# Designing a minibinder against a Streptomyces DUF1877 protein

The target is a DUF1877 domain-containing protein from an unclassified Streptomyces.

Target sequence: MNAYLQLRAVPPSALRNSATWLRKLFDDDDLAGDAVRDRMNRHRARNLDGHYGDHQLLYADAQVVLGGERVYPAGSKEPPFVVLTVAQATRVATFLTGSDFDDLWRPARAELLPRYGGAAEETRTRAAFASAHRELTAFYTATARHRNAVVKWLVP

Starting binder: SDSIDEEIAEQFKEVLEKYGYDYNPNDPLPGGIFTLYLNLDGEEETVSIDAEEYPMSNKSFLDFLQMILGYLSEDDPNLEFELEYEPDDDQ

Predicted complex (target, then binder):
Amino acid sequence: MNAYLQLRAVPPSALRNSATWLRKLFDDDDLAGDAVRDRMNRHRARNLDGHYGDHQLLYADAQVVLGGERVYPAGSKEPPFVVLTVAQATRVATFLTGSDFDDLWRPARAELLPRYGGAAEETRTRAAFASAHRELTAFYTATARHRNAVVKWLVP
Amino acid sequence: SDSIDEEIAEQFKEVLEKYGYDYNPNDPLPGGIFTLYLNLDGEEETVSIDAEEYPMSNKSFLDFLQMILGYLSEDDPNLEFELEYEPDDDQ
């Protein structure tokens, strides 16, 4: 099963909206034409491609990067939303900007490389994870700059 | 920016007042379609929100508009925008 994580920056007042409303947030990226959506989402939205669990191995000491408080939809069998307050998102931004990617990669590589073709593929595999890390860092940095909260949804 | 935040807040309040609503932050957003018209790098674009599909308070809607414009303005210092509202009239 390929899980991937959708992240969206939201105003903190949006955290009080219903689970149905929050779900529409992820379904309605198409409220605008491509030009508006691409520009708005350059800084406000991320999809973390690949397996969620694989990226989580990089952040063992800061699980809130990909985790957070779960909000369960009432009467729903859907997975919960994961939310971060403004303060939590700001702390994540500080962690990511202060991190040396090699310090994150080194402890995780032994478990990650067998999943991605082994040591012969390390340069390509490391580059892919480093690219995702830079994208997460940019997302959280922009989120903190705009003083927003974060809503995450793990797409099954 | 602060000036964009103030301008869209003023436009939203003016739109509400035009149709007989006061801006009360905890009141529900009135039914109908809100359209944000944008000029992005010389191209006309829109964002349209049907209030019945996205129930929220006036404050939440304003916060959402301010967030959209905040992100867009980072890449376009000449961003121009105008909020319009088409109320439901099938009473």
């Amino acid at each position: 099963m390929n899980a991937y994580l959708q992240l969206r920056a939201v105003p903190p007042s949006a955290l009080r909206n219903s689970a149905t409303w929050l779900r529409k947030l992820f379904d309605d990226d198409d409220l605008a034409g491509d030009a508006v959506r691409d520009r708005m989402n350059r800084h406000r939205a991320r999809n973390l491609d690949g397996h969620y669990g694989d990226h989580q191995l990089l952040y063992a000491d800061a699980q809130v990067v990909l985790g957070g408080e779960r909000v369960y939809p009432a009467g729903s069998k859907e997975p919960p939303f994961v939310v971060l307050t403004v303060a939590q998102a700001t702390r994540v931004a500080t962690f990511l900007t202060g991190s040396d990617f090699d310090d994150l990669w080194r402890p995780a590589r032994a478990e990650l490389l067998p999943r991605y073709g082994g040591a012969a593929e390390e340069t390509r595999t490391r580059a892919a994870f480093a690219s995702a890390h830079r994208e997460l860092t940019a997302f959280y940095t922009a989120t903190a700059r705009h003083r927003n909260a974060v809503v995450k949804w793990l797409v099954p | 920016s602060d000036s964009i935040d103030e301008e869209i807040a003023e436009q939203f309040k003016e739109v509400l007042e035009k149709y007989g609503y006061d801006y009360n932050p905890n009141d529900p957003l009135p039914g109908g379609i809100f359209t944000l018209y944008l000029n992005l790098d010389g191209e006309e674009e829109t964002v349209s929100i049907d209030a019945e599909e996205y129930p929220m308070s006036n404050k939440s809607f304003l916060d959402f508009l301010q967030m959209i414009l905040g992100y867009l303005s980072e890449d376009d210092p000449n961003l121009e925008f105008e909020l319009e509202y088409e109320p439901d009239d099938d009473q």

All structures and outcomes here are computed predictions, not measurements.

## Trial 1

Problem: The starting binder is the first template, meaning the best design so far. Its Ile68 touches target Met40, while its Glu74 forms a salt bridge with target Arg145 and a hydrogen bond with His146. What does I68F+E74R do?

Solution: Predicted binding is weaker, and the template stays. The variant cannot be placed reliably, but an arginine facing target Arg145 plausibly brings repulsion.

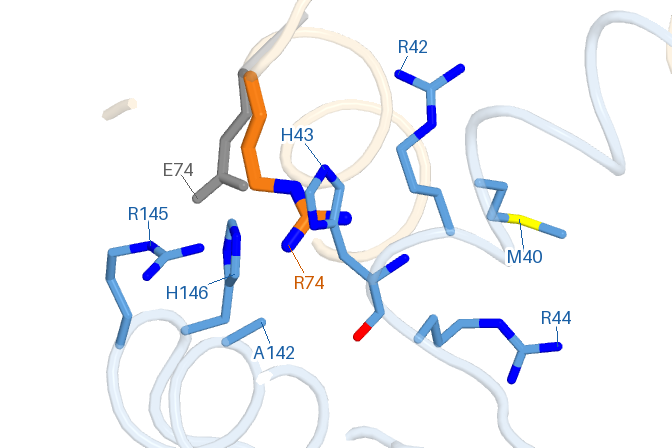
E74R overlaid on the template pose near target Arg145 and His146, with the old side chain gray, the new one orange and target residues blue. Only one of the repeated predictions is pictured each time, with dashes for its possible hydrogen bonds; some don't hold up in repeat predictions, and the text doesn't count them.

## Trial 2

Problem: Binder Met67 lies against target Val10, Pro11, Arg44 and Asn148, and binder Glu74 pairs with target Arg145. How does M67F+E74R fare?

Solution: It is expected to hurt and is dropped. Again no dependable pose emerges, which casts suspicion on the shared charge reversal without clearing either phenylalanine.

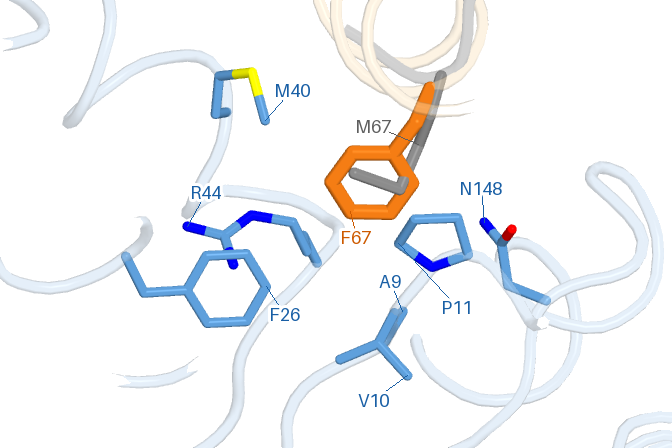
M67F among target Val10, Pro11, Arg44 and Asn148.

## Trial 3

Problem: Binder loop residue Tyr54 touches target Trp21, Lys24 and Leu31 and hydrogen-bonds to Asp28. Lys59, in the binder's second helix, has no steady partner. What follows from Y54M+K59E?

Solution: The variant is predicted to bind more tightly and becomes the template. Met54 still meets target Trp21 and Lys24, and Glu59 forms a salt bridge with target Arg16. Binder Ser60 and Phe64 also reach target Asn17 and Trp21, respectively. The new charge pair probably contributes, though neither replacement is tested alone.

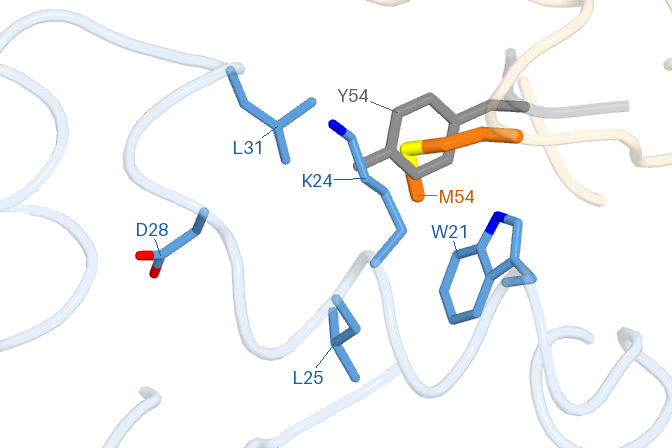
Y54M beside target Trp21, Lys24, Asp28 and Leu31.

## Trial 4

Problem: Binder Met54 rests on target Trp21 and Lys24, and binder Ser60 hydrogen-bonds to target Asn17. Does M54Y+S60D help or hurt?

Solution: The modelled interaction gets weaker, so the template stands. Tyr54 adds target Leu25 and Leu31, and Asp60 switches to target Ser13 and Arg16. However, binder Glu53 loses its salt bridge to target Lys24 and binder Phe64 leaves target Trp21, which may outweigh the gains.

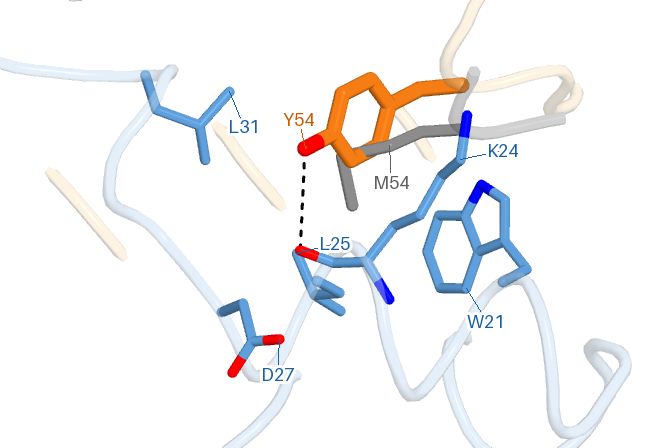
M54Y near target Trp21, Lys24, Leu25 and Leu31.

## Trial 5

Problem: Binder Tyr71 nestles among target His43, Arg44 and His146 and hydrogen-bonds to Asn148. One helical turn along, Glu74 engages target Arg145 and His146. What about Y71K+E74G?

Solution: Predicted binding is much weaker, with no reliable pose, and both are discarded. Lysine probably suits these basic surroundings poorly, while glycine removes an acid and may loosen the helix.

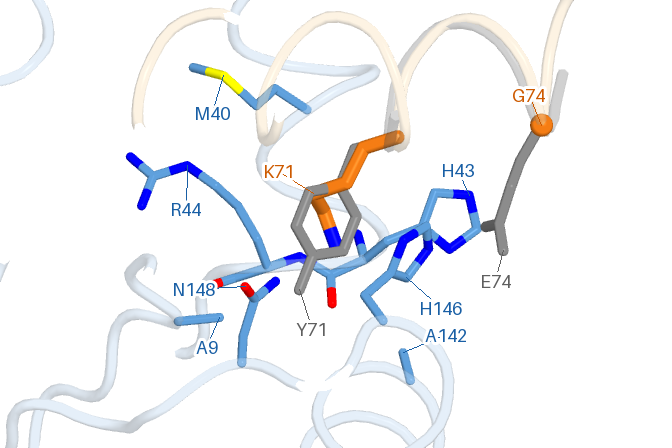
Y71K+E74G overlaid on the template pose near target His43, Arg44 and His146.

## Trial 6

Problem: Binder Ile68 touches target Met40, and binder Tyr71 spans target His43, Arg44, His146 and Asn148. What does I68V+Y71L do?

Solution: It is predicted to weaken binding greatly and is not kept. Val68 still reaches target Met40, but Leu71 holds only target His43 and Arg44. Tyrosine's reach and hydroxyl seem important, although the smaller valine may also carry a cost.

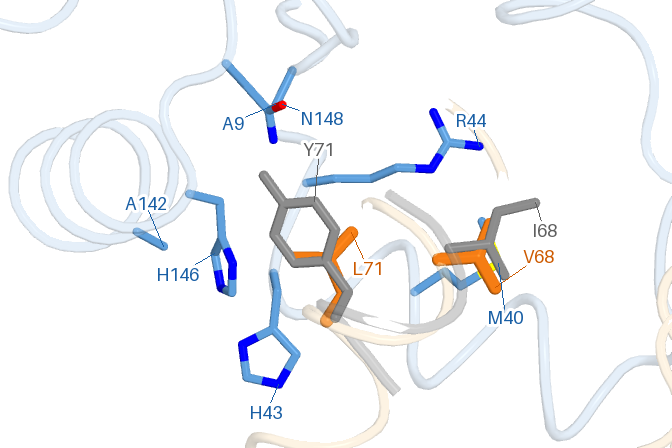
I68V+Y71L beside target Met40, His43, Arg44 and Asn148.

## Trial 7

Problem: Binder Glu53 pairs with target Lys24, binder Tyr71 sits by target His43 and His146, and binder Leu72 touches target Arg39. How does E53Q+Y71Q+L72Y compare?

Solution: This variant is predicted to bind far more weakly and is set aside. Its pose is uncertain, but loss of the ring at position 71 is a likely factor shared with the previous two trials.

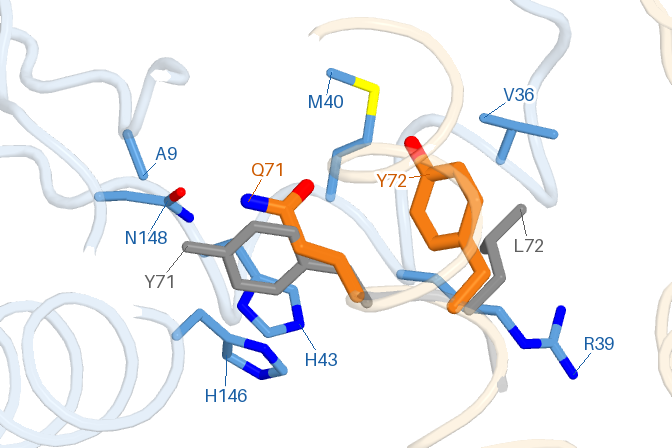
Y71Q+L72Y near target Arg39, Met40, His43 and His146.

## Trial 8

Problem: Binder Asp63 touches target Pro11 and hydrogen-bonds to Ser13, while binder Ile68 meets target Met40. What comes of D63Y+I68V?

Solution: The modelled interaction gets much weaker, leaving the template unchanged. Tyr63 leans on target Ser13 without the hydrogen bond, and Val68 keeps its partner. The lost bond may matter, but I68V now appears in two large setbacks.

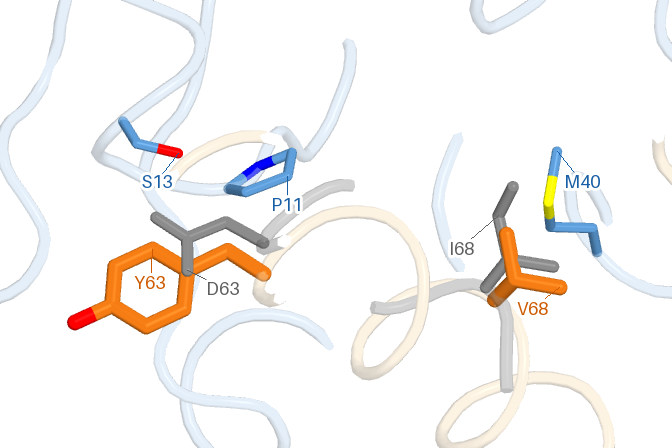
D63Y+I68V with target Pro11, Ser13 and Met40.

## Trial 9

Problem: Binder Glu45, on the second strand, touches target Val36. Binder Glu59 and Glu74 pair with target Arg16 and Arg145, respectively. What does E45P+E59R+E74Q do?

Solution: It is expected to hurt badly and is dropped. No trustworthy pose results. Removing both acids presumably breaks their salt bridges, and proline may distort the strand.

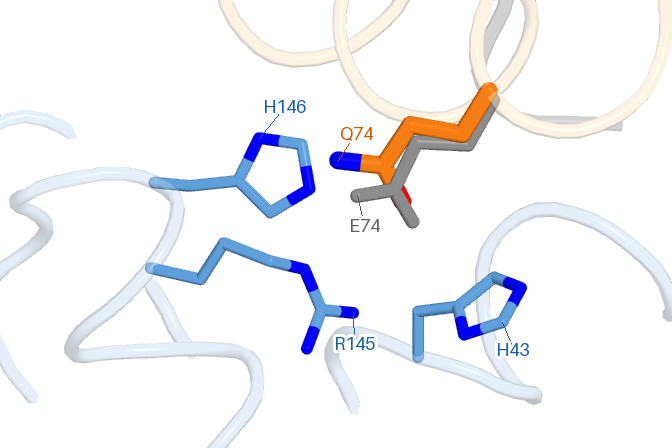
E74Q overlaid on the template pose near target His43, Arg145 and His146.

## Trial 10

Problem: Binder Ser60 and Asp63 hydrogen-bond to target Asn17 and Ser13, respectively, and binder Met67 lies by target Val10, Pro11, Arg44 and Asn148. How does S60F+D63E+M67Q fare?

Solution: Predicted binding is stronger, and this becomes the template. Phe60 covers a hydrophobic patch of target Pro11, Ala14, Trp21 and Leu25. Glu63 hydrogen-bonds to both backbone and side chain of target Ser13, and Gln67 to target Asn148 and the Ala9 backbone. Binder Asp2 also gains a salt bridge to target Arg147. Burial and added hydrogen bonds could both help, but their shares cannot be separated.

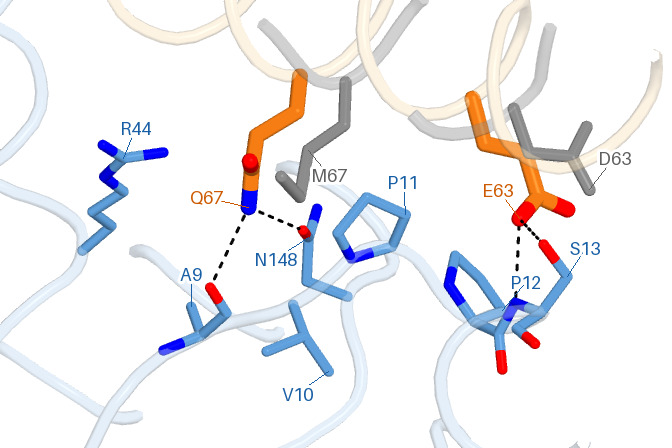
D63E+M67Q beside target Ala9, Pro11, Ser13 and Asn148.

## Trial 11

Problem: Binder Leu38, on the first strand, grazes target Val36. Binder Gln67 hydrogen-bonds to target Ala9 and Asn148. What follows from L38M+Q67I?

Solution: The pair is predicted to weaken binding sharply and is discarded. Met38 settles against target Val36 and Ile67 against target Val10, Pro11 and Asn148. Losing glutamine's hydrogen bonds, along with binder Asp2's salt bridge, probably costs more than this packing returns.

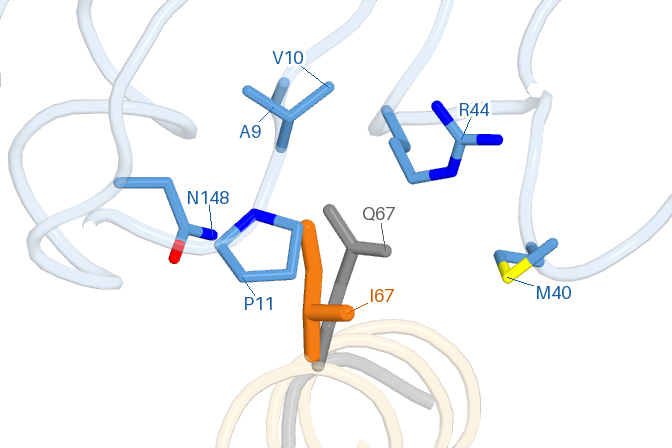
Q67I among target Ala9, Val10, Pro11 and Asn148.

## Trial 12

Problem: Binder Met54 and Phe60 both contact target Trp21 and Leu25. Does M54I+F60Q help or hurt?

Solution: Predicted binding is far weaker, so the template stays. Ile54 reaches only target Trp21, while Gln60 hydrogen-bonds to target Ser13 and Asn17. Polar contacts apparently cannot make up for uncovering the hydrophobic patch.

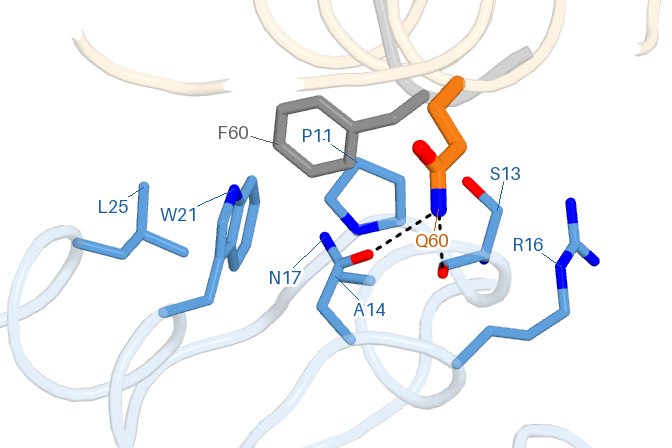
F60Q near target Ser13, Asn17, Trp21 and Leu25.

## Trial 13

Problem: Binder Val47 touches target Ala32 and Val36, binder Glu59 pairs with target Arg16, and binder Phe64 meets target Leu31. What does V47A+E59K+F64Q do?

Solution: The modelled interaction gets weaker, and none is kept. Gln64 retains its partner, but Ala47 only skims the target and Lys59 forms no salt bridge. Binder Met54 and Phe60 also slip off target Leu25, so both charge and packing may be responsible.

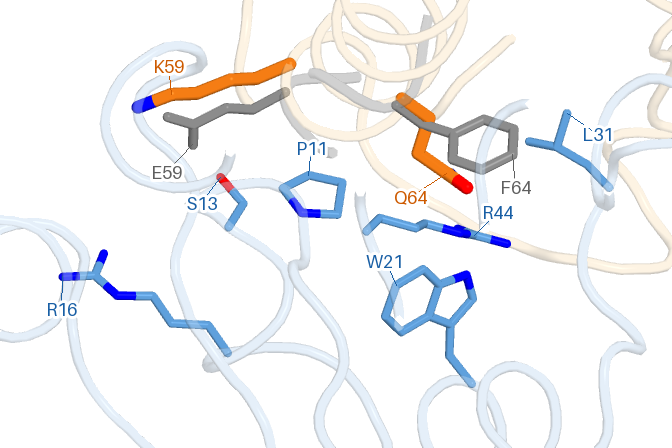
E59K+F64Q with target Ser13, Arg16, Trp21 and Leu31.

## Trial 14

Problem: Asp2, in the binder's first helix, pairs with target Arg147, and binder Leu38 brushes target Val36. How does D2Q+L38Q compare?

Solution: It is predicted to bind much more weakly and is set aside. Gln2 has no lasting contact, and Gln38 remains marginal. The missing salt bridge is one explanation; a polar residue unsettling the binder's strand is another.

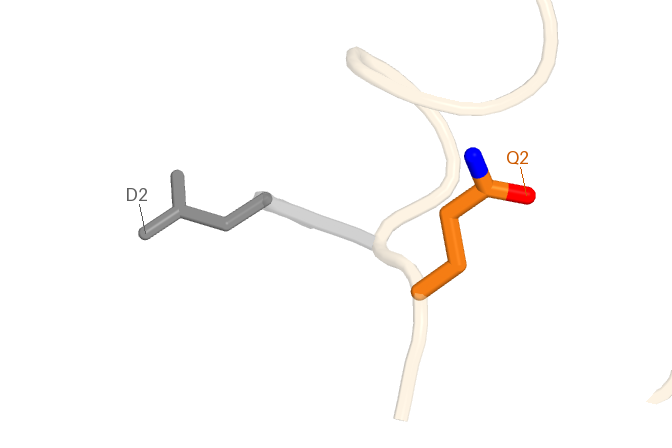
D2Q, with the earlier binder overlaid on the new pose.

## Trial 15

Problem: Binder Asp2 pairs with target Arg147, while binder Ser48 and Gly70 hardly reach target Leu31 and His146, respectively. What about D2G+S48G+G70M?

Solution: These replacements are expected to hurt greatly and are dropped. Met70 gains packing against target His146 and Gly48 stays peripheral, but Gly2 loses the salt bridge. This again implicates the acid, although added backbone flexibility could contribute.

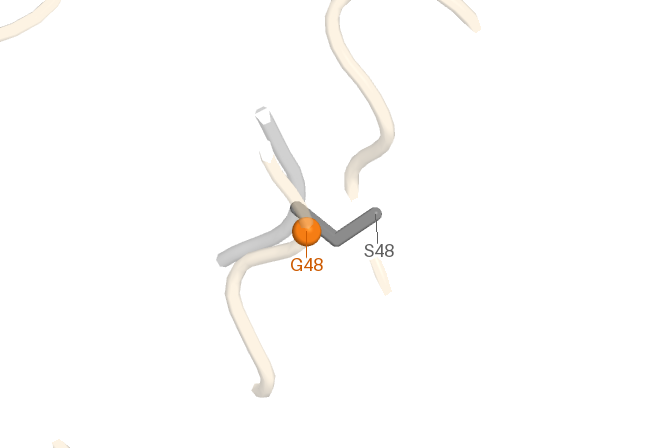
S48G in the binder, with no target residue near enough to show.

## Trial 16

Problem: Binder Met54 contacts target Trp21, Lys24 and Leu25, and binder Phe60 covers target Pro11, Ala14, Trp21 and Leu25. What happens when M54Y+F60S restores the starting residues?

Solution: Predicted binding is much weaker, and the template stands. Tyr54 touches target Lys24 and Leu31, and Ser60 hydrogen-bonds to target Asn17. Neither covers target Trp21 or Leu25, supporting the inference from trial 12.

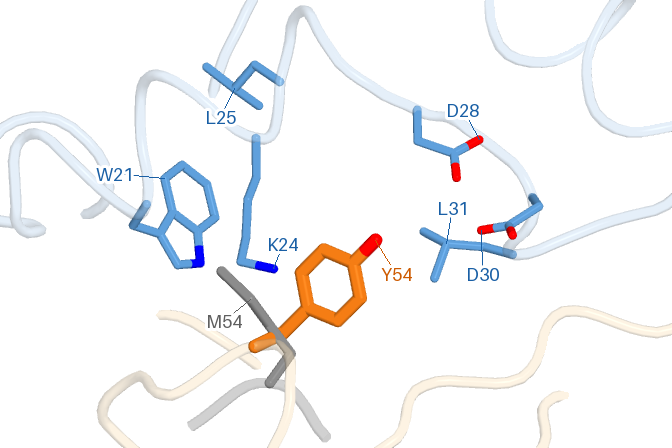
M54Y beside target Trp21, Lys24, Leu25 and Leu31.

## Trial 17

Problem: Binder Glu45 lies against target Val36, and binder Glu74 engages target Arg145 and His146. What does E45F+E74D do?

Solution: It is predicted to strengthen binding and gives a new template. Phe45 covers target Ala35 and Val36, a nonpolar surface that probably suits a ring better than an acid. The shorter Asp74 preserves the salt bridge and hydrogen bond, and binder Gly70 gains a backbone hydrogen bond to target His146. Either replacement could account for the gain.

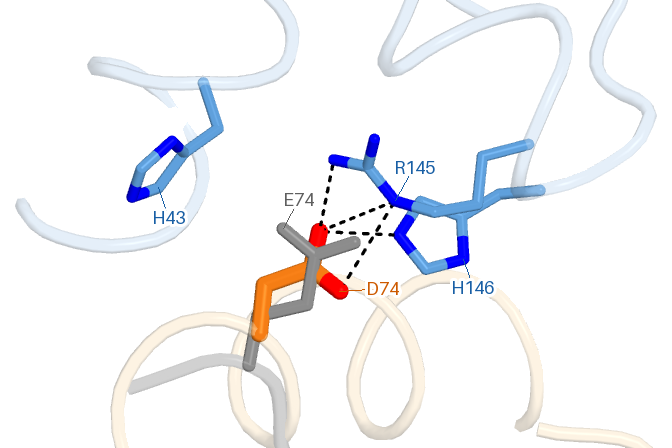
E74D near target His43, Arg145 and His146.

## Trial 18

Problem: Binder Glu63 touches target Pro11 and Pro12 and hydrogen-bonds to Ser13. Binder Met56 grazes target Trp21, as binder Phe64 does target Pro11 and Arg44. How does M56L+E63L+F64K fare?

Solution: The modelled interaction gets far weaker, with no dependable pose, and the variant is discarded. Leucine cannot make glutamate's side-chain hydrogen bonds, and lysine may be unwelcome near target Arg44.

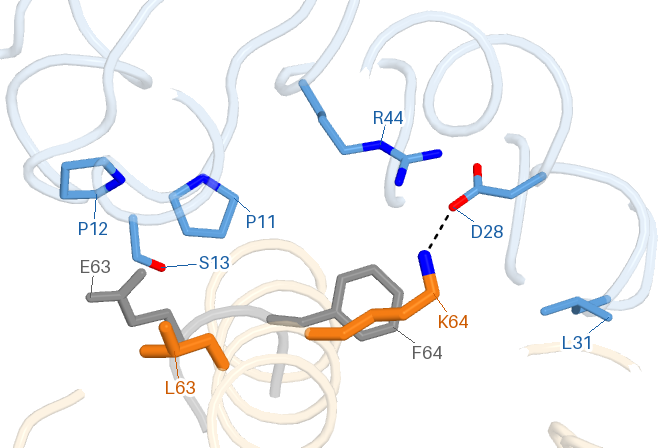
E63L+F64K with target Pro11, Pro12, Ser13 and Arg44.

## What this target wants

The best design comes from trial 17. It carries E45F+Y54M+K59E+S60F+D63E+M67Q+E74D and is predicted to bind far more tightly than the start, with a confidently modelled interface.

Final binder: SDSIDEEIAEQFKEVLEKYGYDYNPNDPLPGGIFTLYLNLDGEEFTVSIDAEEMPMSNEFFLEFLQQILGYLSDDDPNLEFELEYEPDDDQ

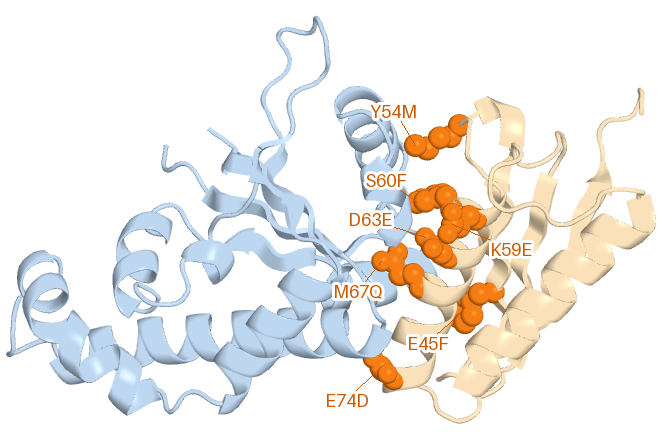
The final complex, with the target pale blue, the binder pale orange and side chains that differ from the start as orange spheres.

The binder's second helix carries most of the interface. Because every trial combines replacements, the preferences at single positions remain inferences.

The predictions favor acids at binder positions 2, 59 and 74, facing target Arg147, Arg16 and Arg145. They favor hydrophobic cover from binder Met54 and Phe60 over target Trp21 and Leu25, binder Phe45 over target Ala35 and Val36, and binder Ile68 and Leu72 around target Met40. Hydrogen-bonding side chains suit binder positions 63 and 67, with glutamate facing target Ser13 and glutamine facing target Ala9, Arg44 and Asn148. Binder Tyr71 is best kept against target His43, Arg44 and His146.

The predictions argue against placing positive charges opposite the target's arginines, neutralizing the paired acids, removing the ring at binder position 71, or trading binder Phe60 for a polar residue.